Engineer: The target is a Colicin D immunity protein domain-containing protein from Halobacteria.

Target sequence, possibly a single domain of the protein: MNDKDIIQKYSKLIQRFIQNETTASEFSDEYLDEFIEEDGEFSEETYEILQNMFAEAEAYCENPELRGERDIGEAELRNVATETATKLEQRLKDTDC

Starting binder sequence: SPELEYLLVRLARRFAVKNGVSEEVRARLVAVAREVAAEADEEWRRNGPGSITPHDILKTMRERQEAVLQ

Predicted starting complex, target first:
């Protein structure tokens, strides 16, 4: 799987969450597993985008009473997911050149 | 690094919950997380940061987690 295919796969996963097709908890679990099990090669730029999204997905904690200082809620997760989707779409345009 | 160990232990606990494992197996998964963190810290110390990526470390941990579950 090349960098373009990776970008498209993760964009689709993130878009399903943005479109409310998955819950924040489902998205967090799916993203973590997909990234951990990824066998494709990342370009350096794509890796940094995906690794940042991984860190935020790991930090998501549904129950506000259980959140530590480094944890985030759904609103924060959605903001980062939207930013990540935008960066991935820009990466896709860059790789087409 | 204490930050890497913290992350890997959190991931190990998450994995234990997902798989519905016993307390004994959860303790083994946490121990594996600490071992993987220590090995990664040693690798970075010997060969510098960038010799292995955080993603490489996560893949190693997943392999060992699955081995614990057999």
């Amino acid at each position: 799987m090349n960098d373009k295919d990776i970008i498209q796969k993760y964009s689709k996963l993130i878009q399903r969450f943005i479109q409310n097709e998955t819950t924040a908890s489902e998205f967090s679990d799916e993203y973590l597993d997909e990234f951990i099990e990824e066998d494709g090669e990342f370009s350096e730029e794509t890796y940094e985008i995906l690794q940042n999204m991984f860190a935020e997905a790991e930090a998501y904690c549904e129950n506000p009473e259980l959140r530590g200082e480094r944890d985030i809620g759904e609103a924060e997760l959605r903001n980062v997911a939207t930013e990540t989707a935008t960066k991935l779409e820009q990466r896709l345009k860059d790789t087409d050149c | 690094s204490p930050e890497l160990e913290y992350l890997l232990v959190r991931l190990a606990r998450r994995f234990a919950v997902k798989n519905g494992v016993s307390e004994e197996v959860r303790a083994r998964l946490v121990a594996v997380a600490r071992e993987v963190a220590a090995e990664a810290d040693e690798e970075w110390r010997r060969n510098g940061p960038g010799s292995i990526t955080p993603h490489d470390i996560l893949k190693t941990m997943r392999e060992r987690q699955e081995a614990v579950l057999q």

Analyst: All structures and effects on binding here are a prediction model's estimates, presumably reasonable but not measured.

Engineer: The first trial is Y6R, in helix 1 of the binder, where the tyrosine only grazes the target's R70. What happens?

Analyst: Computed binding goes down sharply. The new arginine puts a positive charge close to target R70, and repulsion between the two is the likely cost. The binder's R14 gains a hydrogen bond to the backbone of target A57, while its H55 loses a backbone hydrogen bond to target Y47.

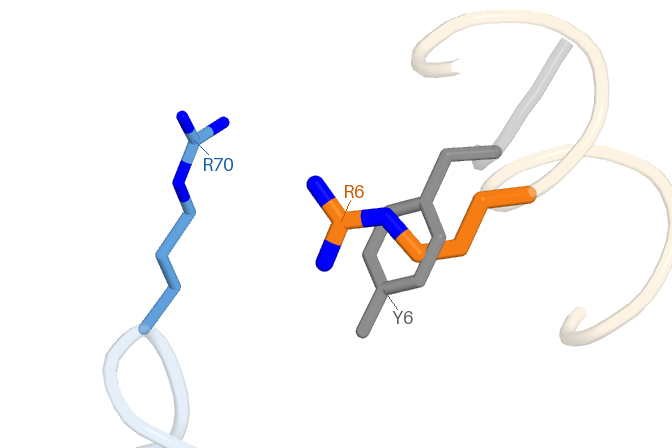
Y6R beside target R70, with the old side chain in gray, the new one in orange and the target in blue. Here and below, any dashes link polar atoms that lie close in one sampled model; only those that persist from model to model count as bonds in the text.

Engineer: Also in helix 1, the binder's K18 forms a salt bridge with target D33. How does K18M fare?

Analyst: It is predicted to weaken binding greatly. The binder can no longer be placed on the target with confidence. Methionine is long and flexible like lysine but uncharged, which suggests that the charge is what matters here.

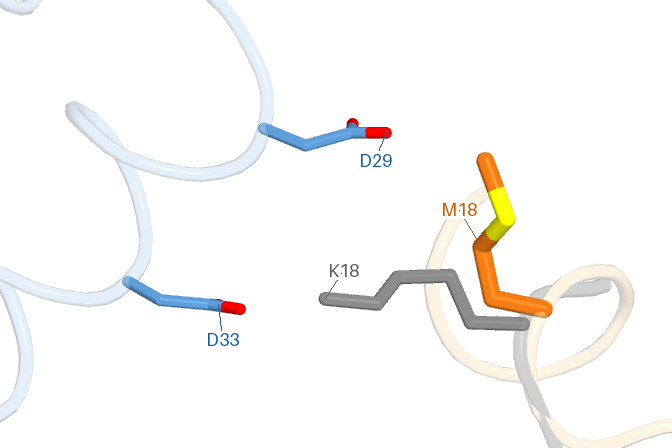
K18M laid onto the parent's pose, with target D29 and D33.

Engineer: In helix 3, binder R62 makes salt bridges to target D33 and E37 and rests against I36. What about R62I?

Analyst: That variant comes out far behind in the prediction, with no reliable bound arrangement. Isoleucine cannot pair with either acid, and those pairings probably help hold the helix in place.

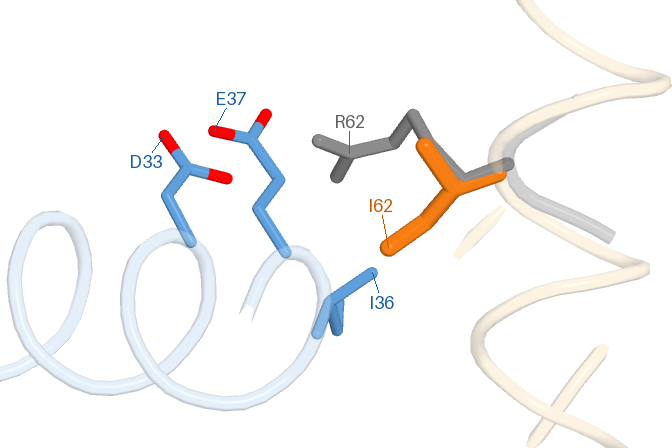
R62I superimposed on the parent's pose, with target D33, I36 and E37.

Engineer: R14A changes an arginine in the binder's helix 1 that hydrogen bonds to target S28, forms a salt bridge with D29 and lies against L32. What is the result?

Analyst: It is expected to be a much weaker binder, and its position on the target becomes uncertain. Alanine presumably gives up all these interactions, so their separate contributions cannot be told apart.

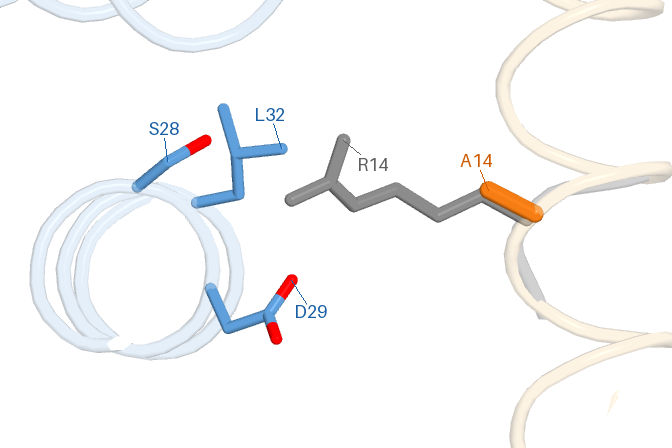
R14A laid onto the parent's pose, with target S28, D29 and L32.

Engineer: The binder's E66, in helix 3, sits near another negative charge, target E37. What does E66K do?

Analyst: It is predicted to strengthen binding, and E66K becomes part of the parent sequence. The lysine forms a salt bridge with target E37, and binder R62 now packs against that glutamate too. The gain most likely comes from turning a repulsion into an attraction.

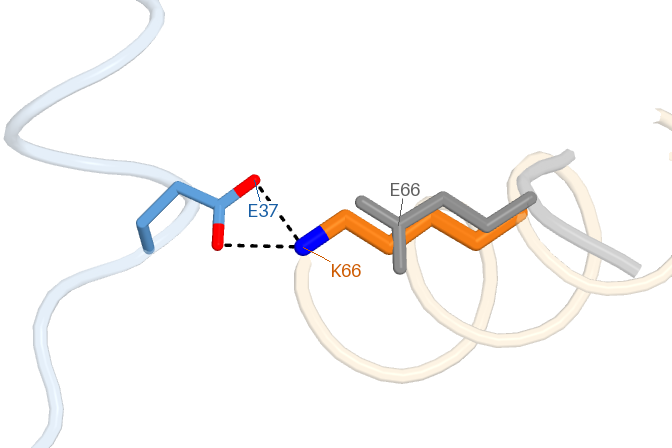
E66K next to target E37.

Engineer: With E66K in place, how does Y6R behave? The binder's tyrosine still just brushes target R70.

Analyst: Once again, computed binding falls steeply. The arginine lands near target R70 as before, and a new salt bridge from binder E3 to R70 does not make up for it. In both backgrounds, this spot appears to be a poor place for a positive charge.

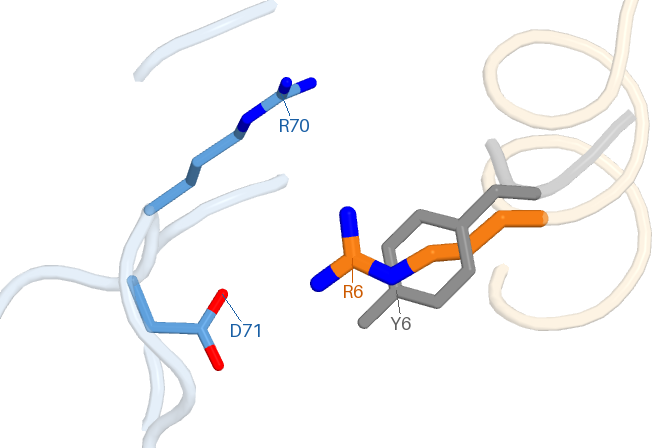
Y6R with target R70 and D71.

Engineer: Binder R62 now pairs with target D33 and E37 and packs against I36 and E37. What if the change is R62H?

Analyst: It comes out behind the parent sequence in the prediction. Histidine keeps the packing but neither salt bridge. Binder K66 also loses its bridge to target E37, and binder L58 its contact with target I36. There are gains, including binder R14 pairing with target D33 and binder T53 meeting target Y47, but a shorter, mostly neutral side chain seems unable to stand in for arginine.

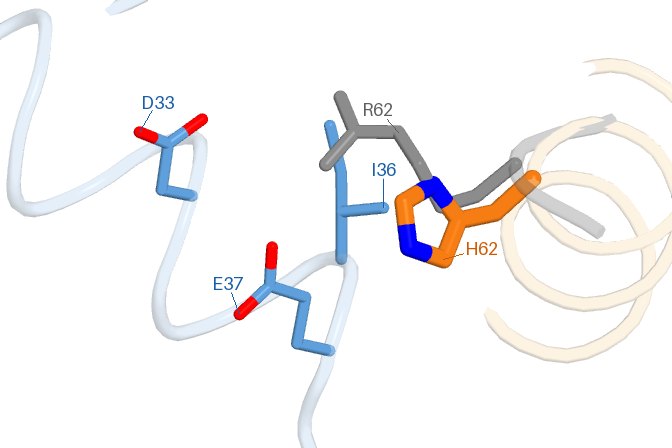
R62H with target D33, I36 and E37.

Engineer: Binder H55, in helix 3, nestles among target F35, E38, F42 and Y47. It hydrogen bonds to the backbone of F35, and its own backbone bonds to Y47. How does H55V compare?

Analyst: It is predicted to destabilize the complex substantially. Valine still touches target F35 and Y47, but the hydrogen bonds and the contacts with E38 and F42 are gone. Binder L58 also comes away from target F35. Valine is probably too short to fill the site, and its side chain cannot hydrogen bond.

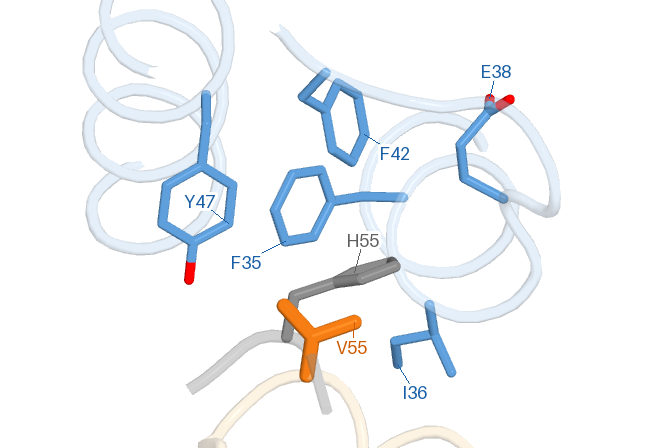
H55V among target F35, I36, E38, F42 and Y47.

Engineer: K18L puts leucine in place of the binder lysine that pairs with target D33. Where does that lead?

Analyst: To a large drop in computed binding. Leucine makes only glancing contact with target D29. As with methionine, a hydrophobic side chain probably has little to offer this acidic patch.

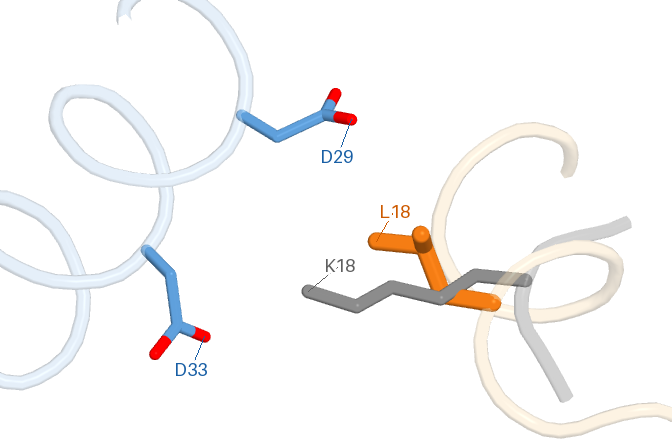
K18L near target D29 and D33.

Engineer: Near the start of helix 1, binder E3 is in faint contact with target R70. What comes of E3D?

Analyst: Computed binding is essentially unchanged, so the parent sequence keeps E3. The aspartate does form a salt bridge with target R70. An ion pair at the edge of an interface may add little because water competes for both charges.

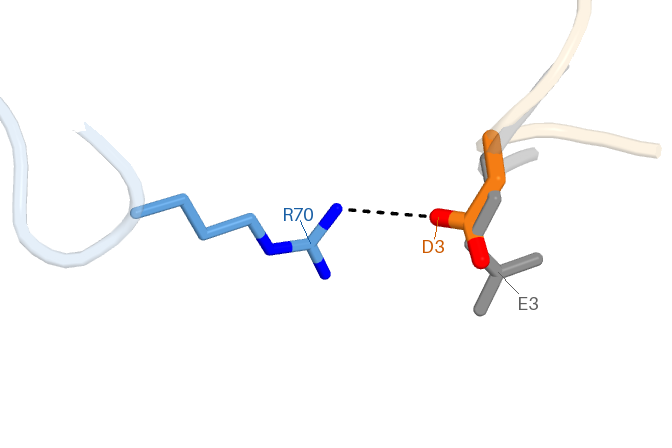
E3D beside target R70.

Engineer: And K18Y, which puts an aromatic ring where the binder's lysine bridges to target D33?

Analyst: That is predicted to destabilize the complex severely. Tyrosine lies against target D29 without replacing the salt bridge. In helix 3, binder H55 loses its backbone hydrogen bond to target Y47, and binder L58 its packing with target F35. Three different uncharged replacements now point to a need for the positive charge.

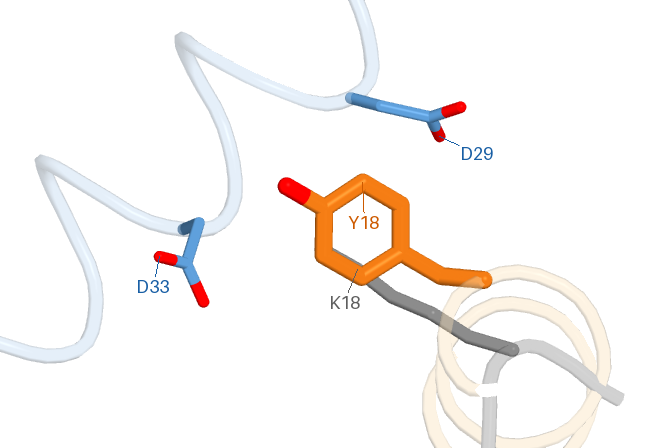
K18Y with target D29 and D33.

Engineer: Back at binder H55, which bonds to the backbone of target F35 and sits against the nearby aromatic residues, what does H55T give?

Analyst: A variant expected to be a far weaker binder, with no dependable placement on the target. Threonine can form hydrogen bonds, so polarity alone seems insufficient. The reach and flat shape of histidine may matter as well.

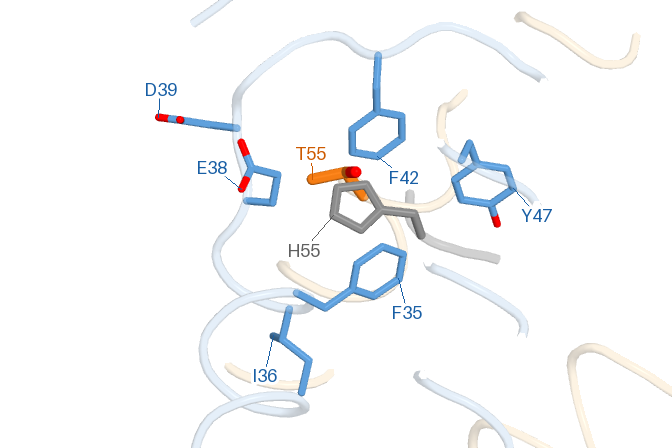
H55T with target F35, I36, E38, D39, F42 and Y47.

Engineer: In helix 1, binder L11 rests on target F54 and E58. What is the effect of L11D?

Analyst: Computed binding goes down a long way, and the prediction does not settle on a bound structure. Aspartate would put a negative charge against a hydrophobic ring and beside a glutamate, both probably unfavorable.

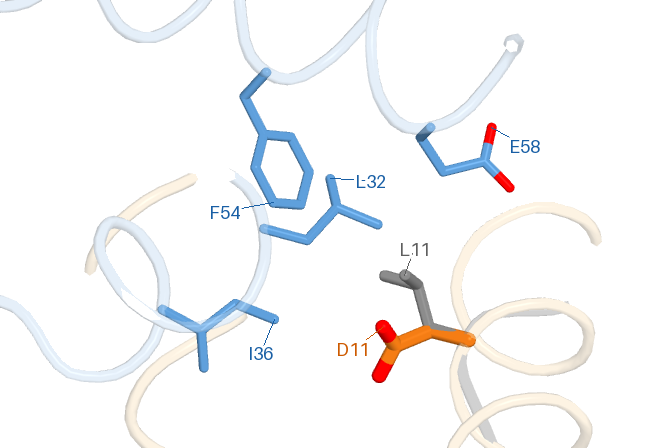
L11D overlaid on the parent's pose, with target L32, I36, F54 and E58.

Engineer: H55Y puts a different ring at the binder position surrounded by target F35, E38, F42 and Y47. How does it do?

Analyst: It comes out well behind in the prediction, and its binding mode is unclear. Tyrosine may be too large, and it cannot put a hydrogen bond donor where histidine does. Taken with valine and threonine, this suggests a site selective for both size and hydrogen bond geometry.

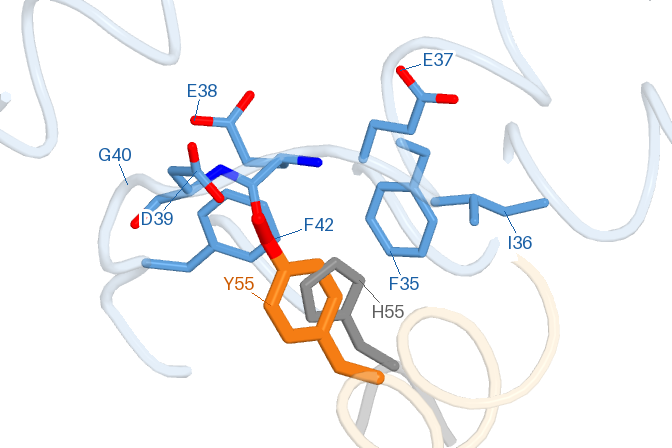
H55Y with target residues F35 through G40, and F42.

Engineer: Next door in helix 3, binder P54 packs against target Q51. What happens with P54Q?

Analyst: The change is predicted to stabilize the complex, so it joins E66K in the parent sequence. Glutamine makes only light contact with target Y47, Q51 and F54, which does not clearly explain the gain. One possibility is that removing proline's backbone constraint lets this end of the helix settle more comfortably.

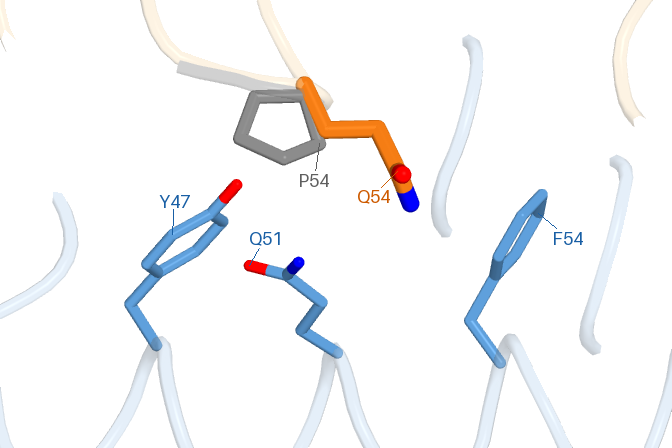
P54Q near target Y47, Q51 and F54.

Engineer: On that parent, what about R62A? The binder's arginine still bridges to target D33 and E37 and lies against I36 and E37.

Analyst: It is predicted to weaken binding. Alanine scarcely reaches target I36. Helix 1 rearranges its contacts: binder R14 leaves target S28 and picks up D33 and the backbone of D29, while binder K18 pairs with target D29. As with histidine, R14 taking up D33 may cushion the loss, but every replacement tried for R62 lacks its charge and falls behind.

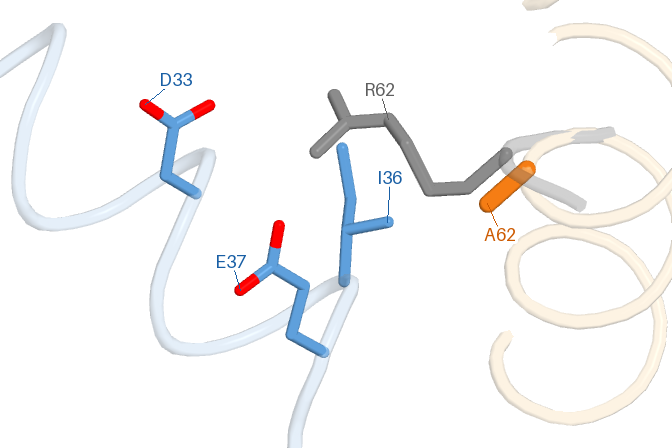
R62A with target D33, I36 and E37.

Engineer: L11F swaps the binder leucine touching target F54 and E58 for an aromatic residue. How does that turn out?

Analyst: Computed binding drops markedly. Phenylalanine keeps those contacts and adds target L32 and I36, but others disappear. Binder R14 loses its hydrogen bond to target S28, binder L58 its packing with target F35, and binder K59 its hydrogen bond to the backbone of target E38. The bulkier ring probably nudges both helices out of position.

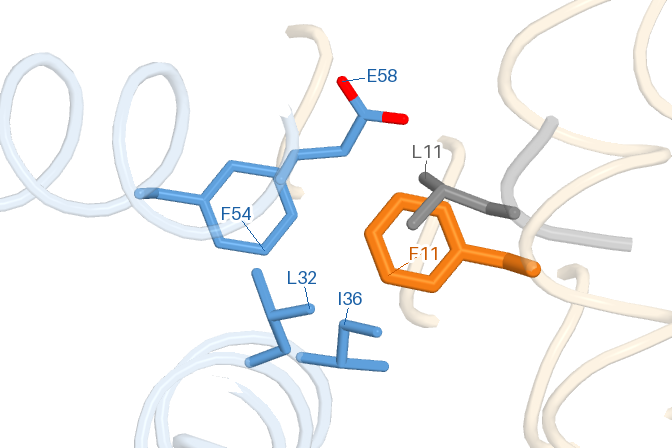
L11F among target L32, I36, F54 and E58.

Engineer: Binder D56, in helix 3, has no consistent contact with the target. What does D56E do?

Analyst: It comes out about level in the prediction, and D56 stays. Glutamate finds no lasting partner either, so the extra length presumably makes little difference.

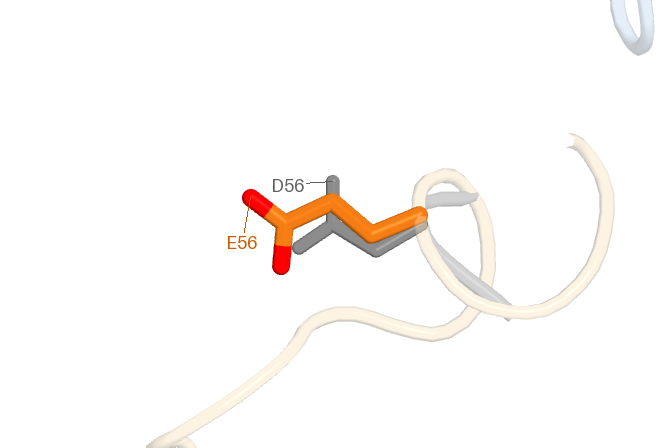
D56E, with no target residue close enough to be shown.

Engineer: Binder E63, on the same helix, also lacks a regular partner on the target. And E63Q?

Analyst: Predicted binding holds roughly steady, and the change is not kept. Glutamine likewise stays out of the interface, which suggests that this charge matters little.

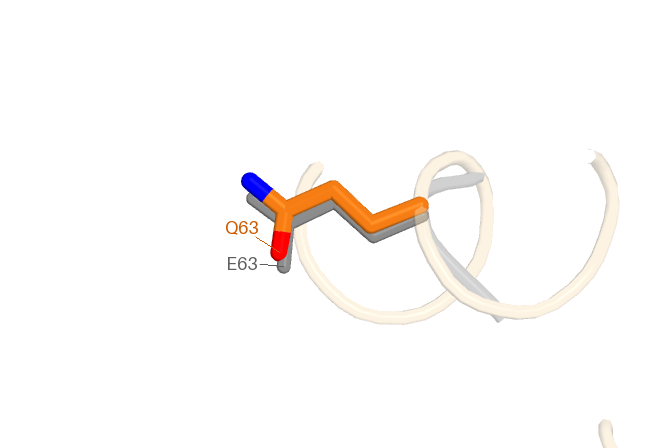
E63Q, with no target residue near enough to be drawn.

Engineer: Which design is best overall?

Analyst: The one carrying E66K/P54Q. It is expected to be a much stronger binder than the starting design, and its interface is predicted with confidence.

Final binder sequence: SPELEYLLVRLARRFAVKNGVSEEVRARLVAVAREVAAEADEEWRRNGPGSITQHDILKTMRERQKAVLQ

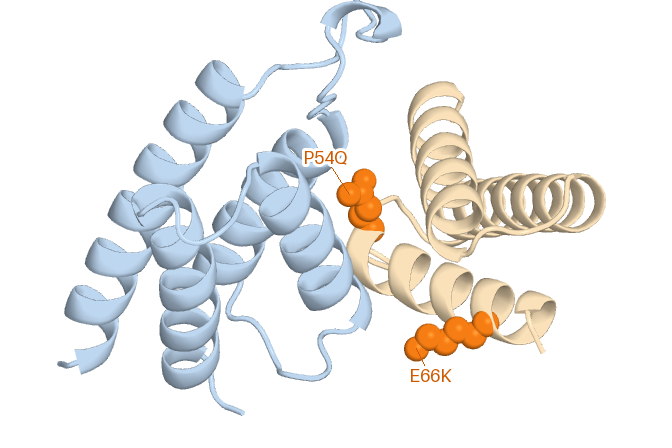
The whole final complex, with the target in pale blue, the binder in pale orange and the changed side chains, Q54 and K66, as orange spheres.

Engineer: So what does this target want from a binder?

Analyst: The predictions favor long, positively charged side chains facing the target's acidic D29, D33 and E37, supplied by binder R14, K18, R62 and K66. Binder R10 and K59 pair with other target acids, E58 and D71 for the first and D39 for the second, though no trial tests them.

They also favor a close fit against the target's hydrophobic residues. That means leucine at binder position 11 against target F54, and histidine at position 55, where it combines packing with a hydrogen bond to the backbone of target F35. Binder L58, also untested, covers target F35, I36 and F54. Glutamine is preferred to proline at binder position 54, for reasons that remain uncertain.

The predictions argue against uncharged replacements at binder positions 14, 18 and 62, an acid or a bulkier ring at 11, and smaller or larger substitutes at 55. They also disfavor like charges across the interface, such as binder R6 near target R70 or binder E66 near target E37. Conservative changes at binder positions 3, 56 and 63 leave computed binding about where it is.